Researcher: The target is tubulin-specific chaperone A from Psoroptidia: MSDPKINQIRIRTGVLKRSIKEKQSYEQELIRESERLNKMRELQKDEYEINKQQEIINETAMLLPDCQKRITAAYHDLQQLVEGMGEDYAENEIYLAAKALLQESSIP

The starting minibinder is: NPDLSGFSSEELRRMLAIVEAAIEATTQRINGGGDYDDETLARFFKVLLDLRKMELRIEEALEAQ

The predicted pose of the binder on its target:
């Protein structure tokens, strides 16, 4: 068995990375859905079709707060693990990657 | 959008459990799996998006009852 603390950090770093990517993916989808609505208005689609597309946009947007909650939770989980590490890990690649990710994704 | 108004509360809860299990399984594959290329990862996130929207619709249908 490898070092359990480093393995936990590796796993939690992955969770944070993927949570961030998930939110970004939904934000990109929201942009595409909004562009589709703009085209539908330009083509003078009827109100029923416009309202359906608006509902699609609203549903995607409603998922973003939960995505942020999962990012925040994953961030704090990783932060606690990293802060619990002693100075003996200061040159460990997994530990350094986790610290870099935490700095890049600072939660306001 | 599927019409959920014809389902009983018991049926909706069973459907919710299935959807939530699928979300968990997909999430575990993304987080515990190997290195996926960007295209494959995007497909997984699309699956998650669809599942999370279905979860929201089922939850709303349960609240309406």
């Amino acid at each position: 068995m490898s070092d359990p603390k480093i393995n936990q950090i590796r796993i939690r770093t992955g969770v944070l990375k993927r949570s961030i990517k998930e939110k970004q993916s939904y934000e990109q989808e929201l942009i595409r859905e909004s562009e589709r609505l703009n085209k539908m208005r330009e083509l003078q689609k009827d109100e029923y079709e416009i309202n359906k597309q608006q509902e699609i946009i609203n549903e995607t947007a409603m998922l973003l707060p939960d995505c942020q909650k999962r990012i925040t939770a994953a961030y704090h989980d990783l932060q606690q693990l990293v802060e619990g590490m002693g100075e003996d890990y200061a040159e460990n690649e997994i530990y350094l990657a986790a610290k870099a990710l935490l700095q890049e994704s600072s939660i306001p | 959008n599927p019409d959920l108004s014809g389902f009983s509360s018991e049926e909706l809860r069973r459907m919710l459990a299935i959807v939530e299990a699928a979300i968990e399984a997909t999430t575990q594959r993304i987080n515990g799996g190997g290195d996926y290329d960007d295209e494959t990862l995007a497909r997984f996130f699309k699956v998650l998006l669809d599942l999370r929207k279905m979860e929201l619709r089922i939850e709303e249908a349960l609240e309406a009852q």

Modeller: All structures and binding effects here are computed, not measured, and may be mistaken.

Researcher: The first candidate changes the binder from L to F at position 49 and E to N at 59. What happens?

Modeller: It ranks higher and becomes the reference. On the binder's second helix, L49 rests against target Y26 and E29; the larger ring also reaches T60 and L63. Binder position 59 has no lasting contact either way, so wider packing is a plausible cause, though neither mutation is isolated.

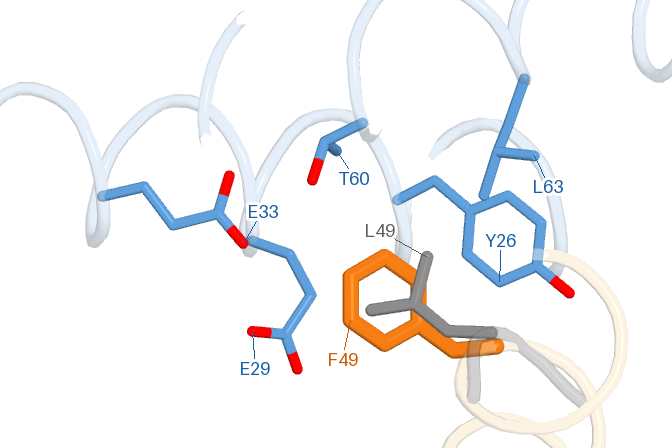
L to F at position 49 beside target Y26, T60 and L63, with the old side chain gray, the new orange and target residues blue. Each close-up shows one of several predicted models, with close polar atoms joined by dashes; some don't hold up in repeat predictions, and the text doesn't count them.

Researcher: What about N to T at 31, L to W at 48, R to N at 52 and K to V at 53?

Modeller: They are predicted to be strongly deleterious, and no reliable complex emerges. In the reference, binder R52 pairs with target E22, and binder K53 with target E33 and E59. Removing both positive charges from this acidic surface may be costly.

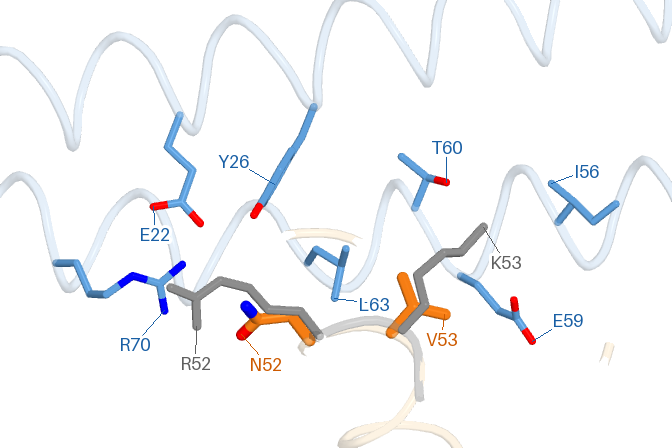
R to N at 52 and K to V at 53, overlaid on the reference pose near target E22, Y26 and E59.

Researcher: And G to D at 34, D to P at 35, Y to D at 36 and E to R at 60?

Modeller: The modelled interaction gets stronger, so all four carry forward. The binder's loop, previously almost unengaged, now lays P35 against target G14, K17 and R18, while its D36 forms a salt bridge with K17. On the second helix, R60 replaces a likely repulsion from target E59 with salt bridges to E55 and E59. Charge matching probably helps at both ends.

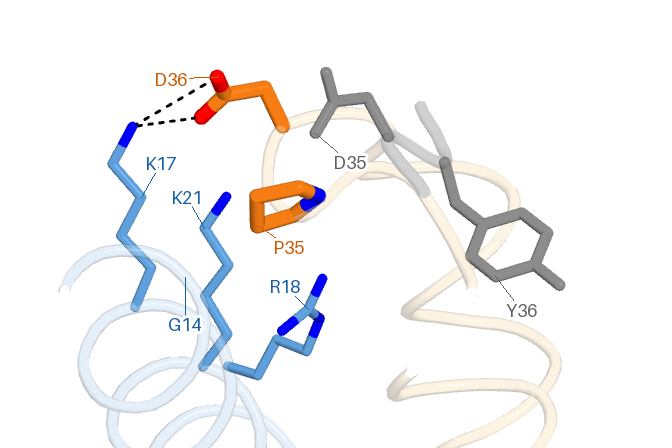
D to P at 35 and Y to D at 36 near target G14, K17 and R18, with the old binder overlaid on the new pose.

Researcher: Suppose we take I to E at 30, F to Y at 45, K to R at 53 and R to F at 60.

Modeller: That ranks far lower. Binder Y45 keeps most of the ring's packing, but E30 stops packing against target R18. Binder R53 loses the links to target E33, I56 and T60, and F60 trades salt bridges for contact with target M62. These losses may add up.

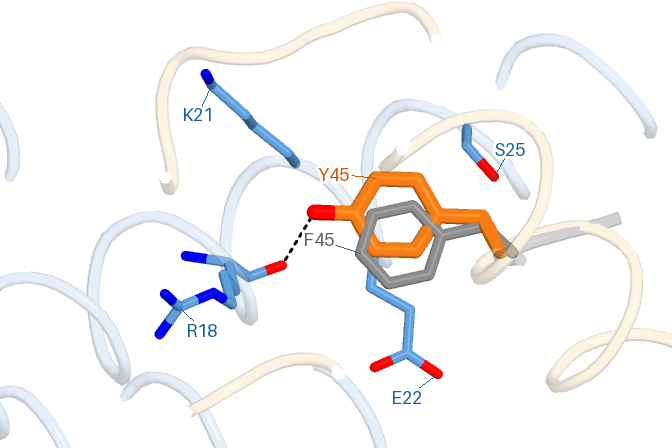
F to Y at 45 among target R18, K21, E22 and S25.

Researcher: How do D to E at 38 and L to Y at 56 fare?

Modeller: They are expected to hurt badly. Lengthening binder D38 loses its salt bridge to target K21. Binder Y56 meets target E59 and M62 just as leucine does, but nearby R60 loses its salt bridges, perhaps disturbed by the bulky ring.

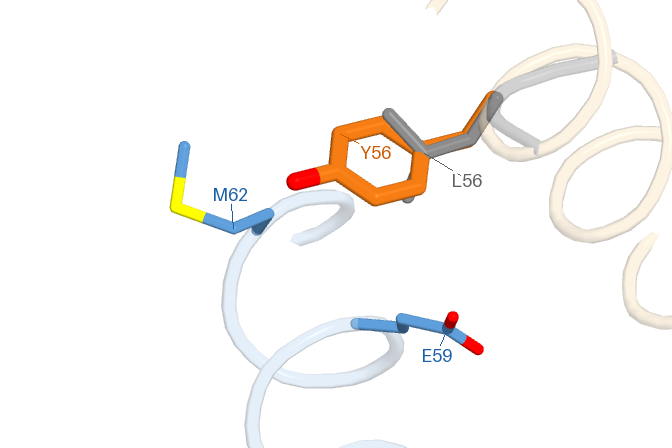
L to Y at 56 beside target E59 and M62.

Researcher: What of L to S at 48 with F back to L at 49?

Modeller: The pair is predicted to be neutral, so the reference stays. Binder S48 hydrogen-bonds to target E22 and Y26, which leucine only grazes. Binder L49 no longer reaches target T60 and L63, and binder R52 loses its polar links. Gains and losses may cancel.

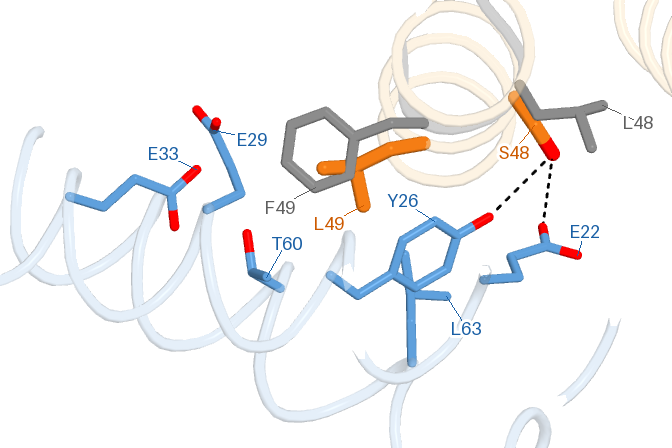
F to L at 49 and L to S at 48 near target E22, Y26 and L63.

Researcher: Now G to T at 33, A to Q at 42, L to S at 48 and R to Q at 52?

Modeller: This set is predicted to be beneficial and becomes the reference. Binder Q42 gains a hydrogen bond to target S25, and S48 one to target Y26. Binder Q52 gives up the salt bridge to target E22 but keeps contact with Y26 and L63, without placing a positive charge near R70. Binder T33 preserves a backbone bond to target R18. Neutral polar groups seem to suit the middle of the site.

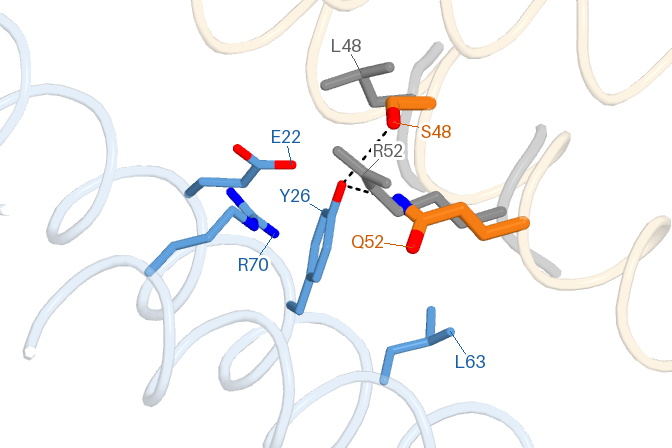
R to Q at 52 and L to S at 48 near target E22, Y26 and R70.

Researcher: Consider D to S at 36, F to Y at both 45 and 49, and K to L at 53.

Modeller: The candidate ranks much lower, without a dependable pose. The mutations remove the charges that pair with target K17, K21 and E33, and add hydroxyls to two packed rings. Either could be responsible.

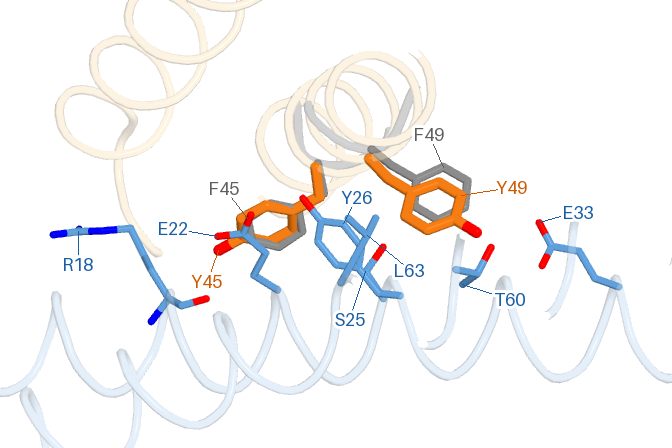
F to Y at 45 and 49, overlaid on the reference pose near target E22, S25 and Y26.

Researcher: And P to Y at 35 with L to F at 56?

Modeller: The modelled interaction weakens. Both rings keep their predecessors' contacts, but salt bridges disappear between binder D36 and target K17, and between binder R60 and target E59. The extra bulk may shift these neighbours.

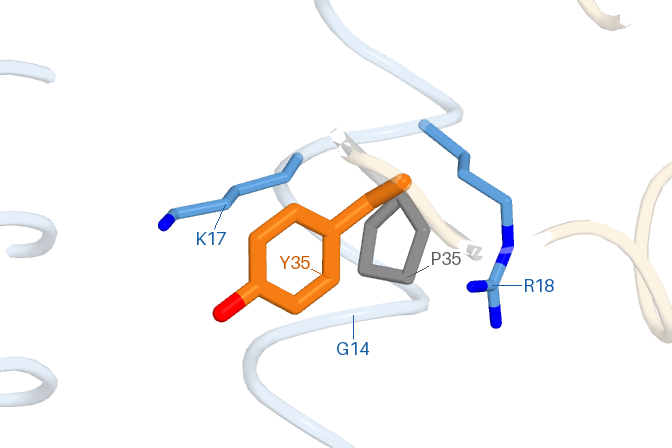
P to Y at 35 beside target G14, K17 and R18.

Researcher: What about I to D at 30, N to Q at 31, T to D at 33 and L to I at 56?

Modeller: It ranks lower. Binder positions 30 and 31 lose only faint contact with target R18, D33 keeps the backbone bond to it, and I56 packs as leucine does. The contacts don't explain the drop.

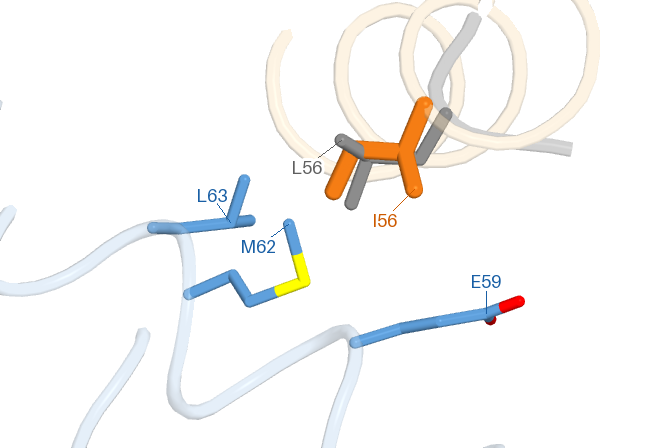
L to I at 56 near target E59, M62 and L63.

Researcher: Take T to Y at 33, F to K at 49, Q to I at 52 and L to H at 56.

Modeller: The modelled interaction gets much weaker. Binder K49 gains a salt bridge to target E29 but loses T60, and H56 loses target E59. Neither binder I52 nor S48 now hydrogen-bonds to target Y26. One new charge pair apparently cannot offset all this.

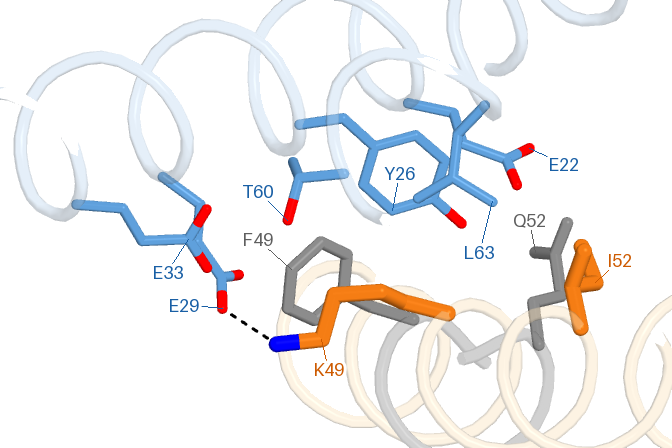
F to K at 49 and Q to I at 52 near target Y26, E29 and T60.

Researcher: How about P to S at 35 and L to K at 41?

Modeller: That is expected to hurt greatly, and the binder's placement becomes uncertain. Its L41 packs against target R18, so lysine would bring like charges together. Serine also lacks the rigid ring that proline sets against target G14 and K17.

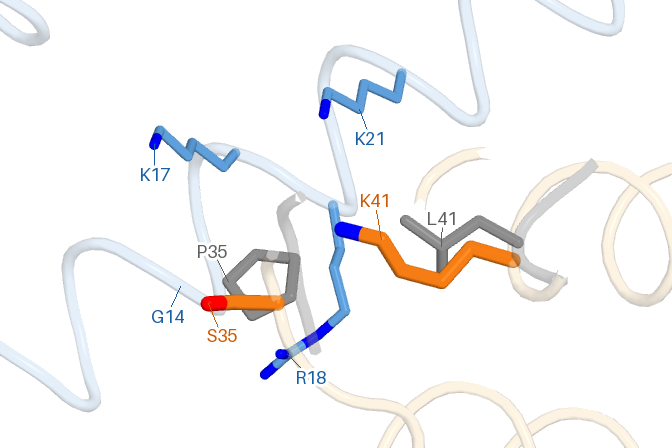
P to S at 35 and L to K at 41, overlaid on the reference pose near target K17 and R18.

Researcher: And F to W at 49 with Q to Y at 52?

Modeller: The prediction is deleterious. Binder W49 extends its packing to target L30, but Y52 loses the hydrogen bond to target Y26, and binder K53 loses its bonds to target I56 and T60. The larger rings may crowd out these polar links.

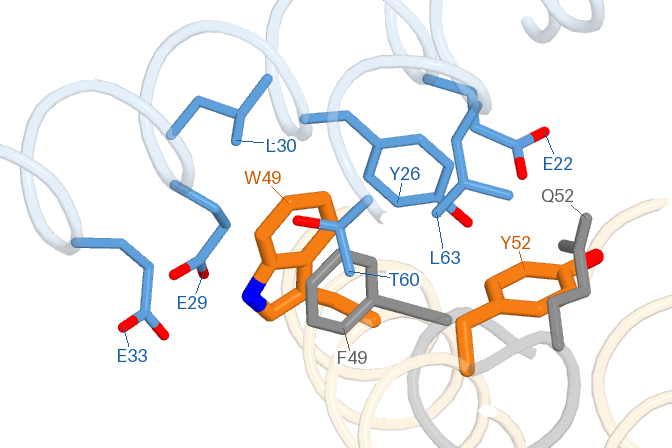
F to W at 49 and Q to Y at 52 near target Y26, L30 and T60.

Researcher: What follows from Q to N at 42, F to R at 45, F to N at 49 and R to H at 60?

Modeller: A far lower rank, with no trustworthy complex. Both central binder phenylalanines turn polar, probably sacrificing packing along the target from K21 to E29, though the other mutations may contribute.

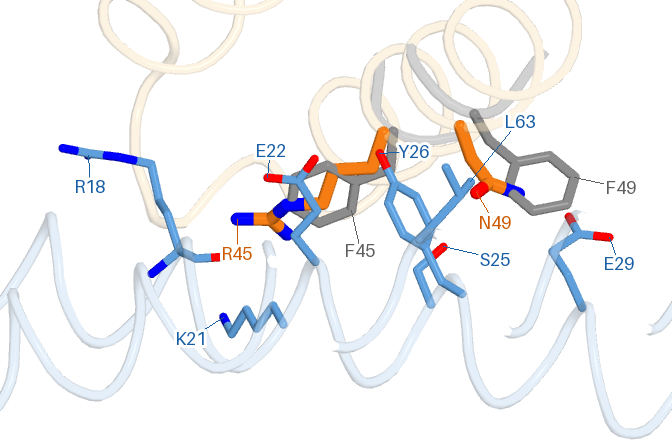
F to N at 49 and F to R at 45, overlaid on the reference pose near target K21, E22 and Y26.

Researcher: Then N to I at 1, T to A at 33, D to N at 36 and L to I at 41?

Modeller: These are predicted to be very deleterious. Uncharged binder N36 loses the salt bridges to target K17 and K21, while binder A33 and I41 only brush target R18. Binder I1 adds almost nothing. The hold on this basic patch appears to loosen.

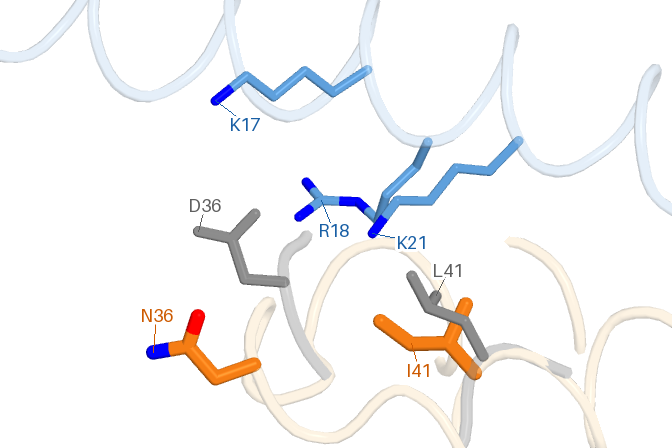
L to I at 41 and D to N at 36 near target K17, R18 and K21.

Researcher: Consider F to L at 45, K to E at 53, R to M at 57 and R to F at 60.

Modeller: They rank far lower, and the pose is unresolved. Three positive binder residues facing target E33 and E59 are gone, one replaced by an acid. Repulsion is a likely contributor, alongside the loss of the ring at 45.

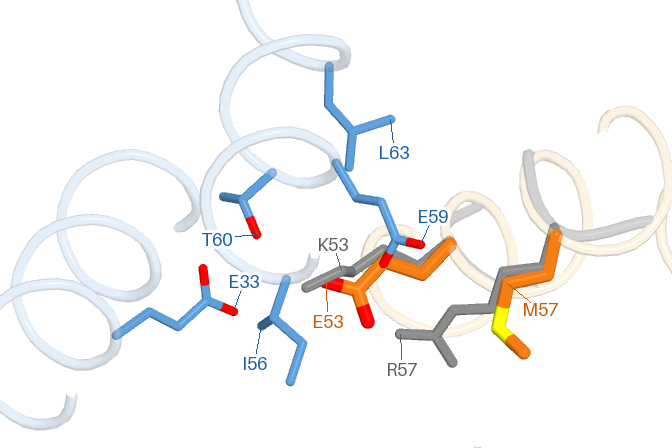
K to E at 53 and R to M at 57, overlaid on the reference pose near target E33 and E59.

Researcher: What about S to Q at 48, K to R at 53, L to I at 56 and R to H at 60?

Modeller: The rank is essentially unchanged, and the reference stays. Binder R53 keeps the salt bridge to target E33, and I56 adds packing on target L63. Hydrogen bonds from binder positions 48 and 53 and the salt bridge from 60 disappear, so they seem dispensable in this combination.

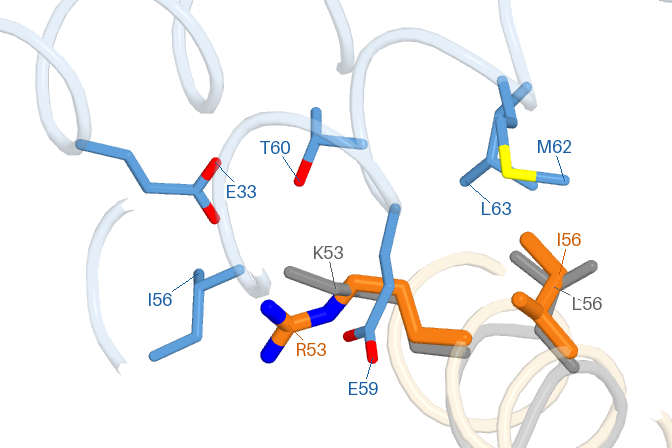
K to R at 53 and L to I at 56 near target E33, M62 and L63.

Researcher: And P to D at 35, F to L at 45, L to F at 56 and R to K at 57?

Modeller: The modelled interaction weakens sharply. Binder D35 pairs with target K17 and R18, but proline's packing goes, as does the link from binder D36 to K17. Binder L45 retains target E22 while losing K21 and S25, and binder R60 loses its salt bridge. Lost packing may outweigh the new charge pairs.

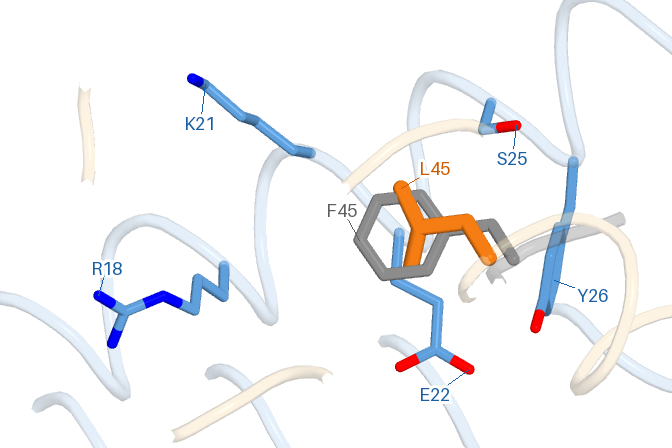
F to L at 45 near target K21, E22 and S25.

Researcher: How do F to H at 45, K to R at 53, R to K at 57 and R to H at 60 compare?

Modeller: They are expected to hurt. Binder H45 keeps the ring's contacts and R53 pairs with target E33 and E59, but binder K57 and H60 lose their salt bridges to E59, and Q42 its bond to target S25. Since the mutations at 53 and 60 are tolerated in the previous neutral candidate, suspicion falls on 45 and 57.

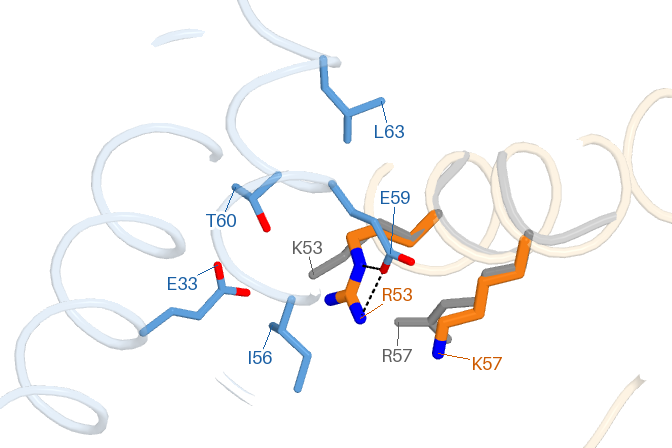
K to R at 53 and R to K at 57 near target E33 and E59.

Researcher: Which design is best overall?

Modeller: The reference that combines the first, third and seventh candidates. It ranks far above the start, with a confidently predicted interface: NPDLSGFSSEELRRMLAIVEAAIEATTQRINGTDPDDDETLQRFFKVSFDLQKMELRINRALEAQ

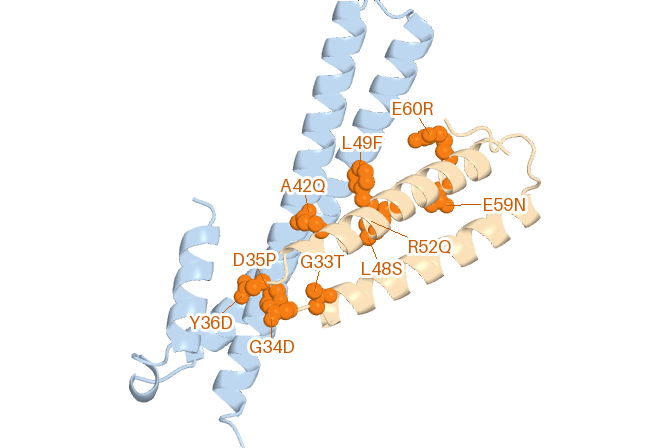
The final complex, with the target pale blue, the binder pale orange and side chains differing from the start as orange spheres.

Researcher: What does this target want from a binder?

Modeller: The predictions favor a packed centre between oppositely charged ends, though grouped mutations leave individual contributions uncertain. At the target's basic patch of K17, R18 and K21, they favor binder aspartates at 36 and 38, proline at 35 and leucine at 41. In the centre, they favor binder phenylalanines at 45 and 49, with neutral hydrogen-bonding residues at 42, 48 and 52 facing target S25 and Y26. Toward target E33, E59 and M62, they favor lysine or arginine at binder position 53, arginine at 57 and, less strictly, at 60, and leucine or isoleucine at 56.

They disfavor candidates that replace F45, put a polar residue at 49 or rings at 52 or 56, remove the charge at 36 or 53, or bring like charges together at either end.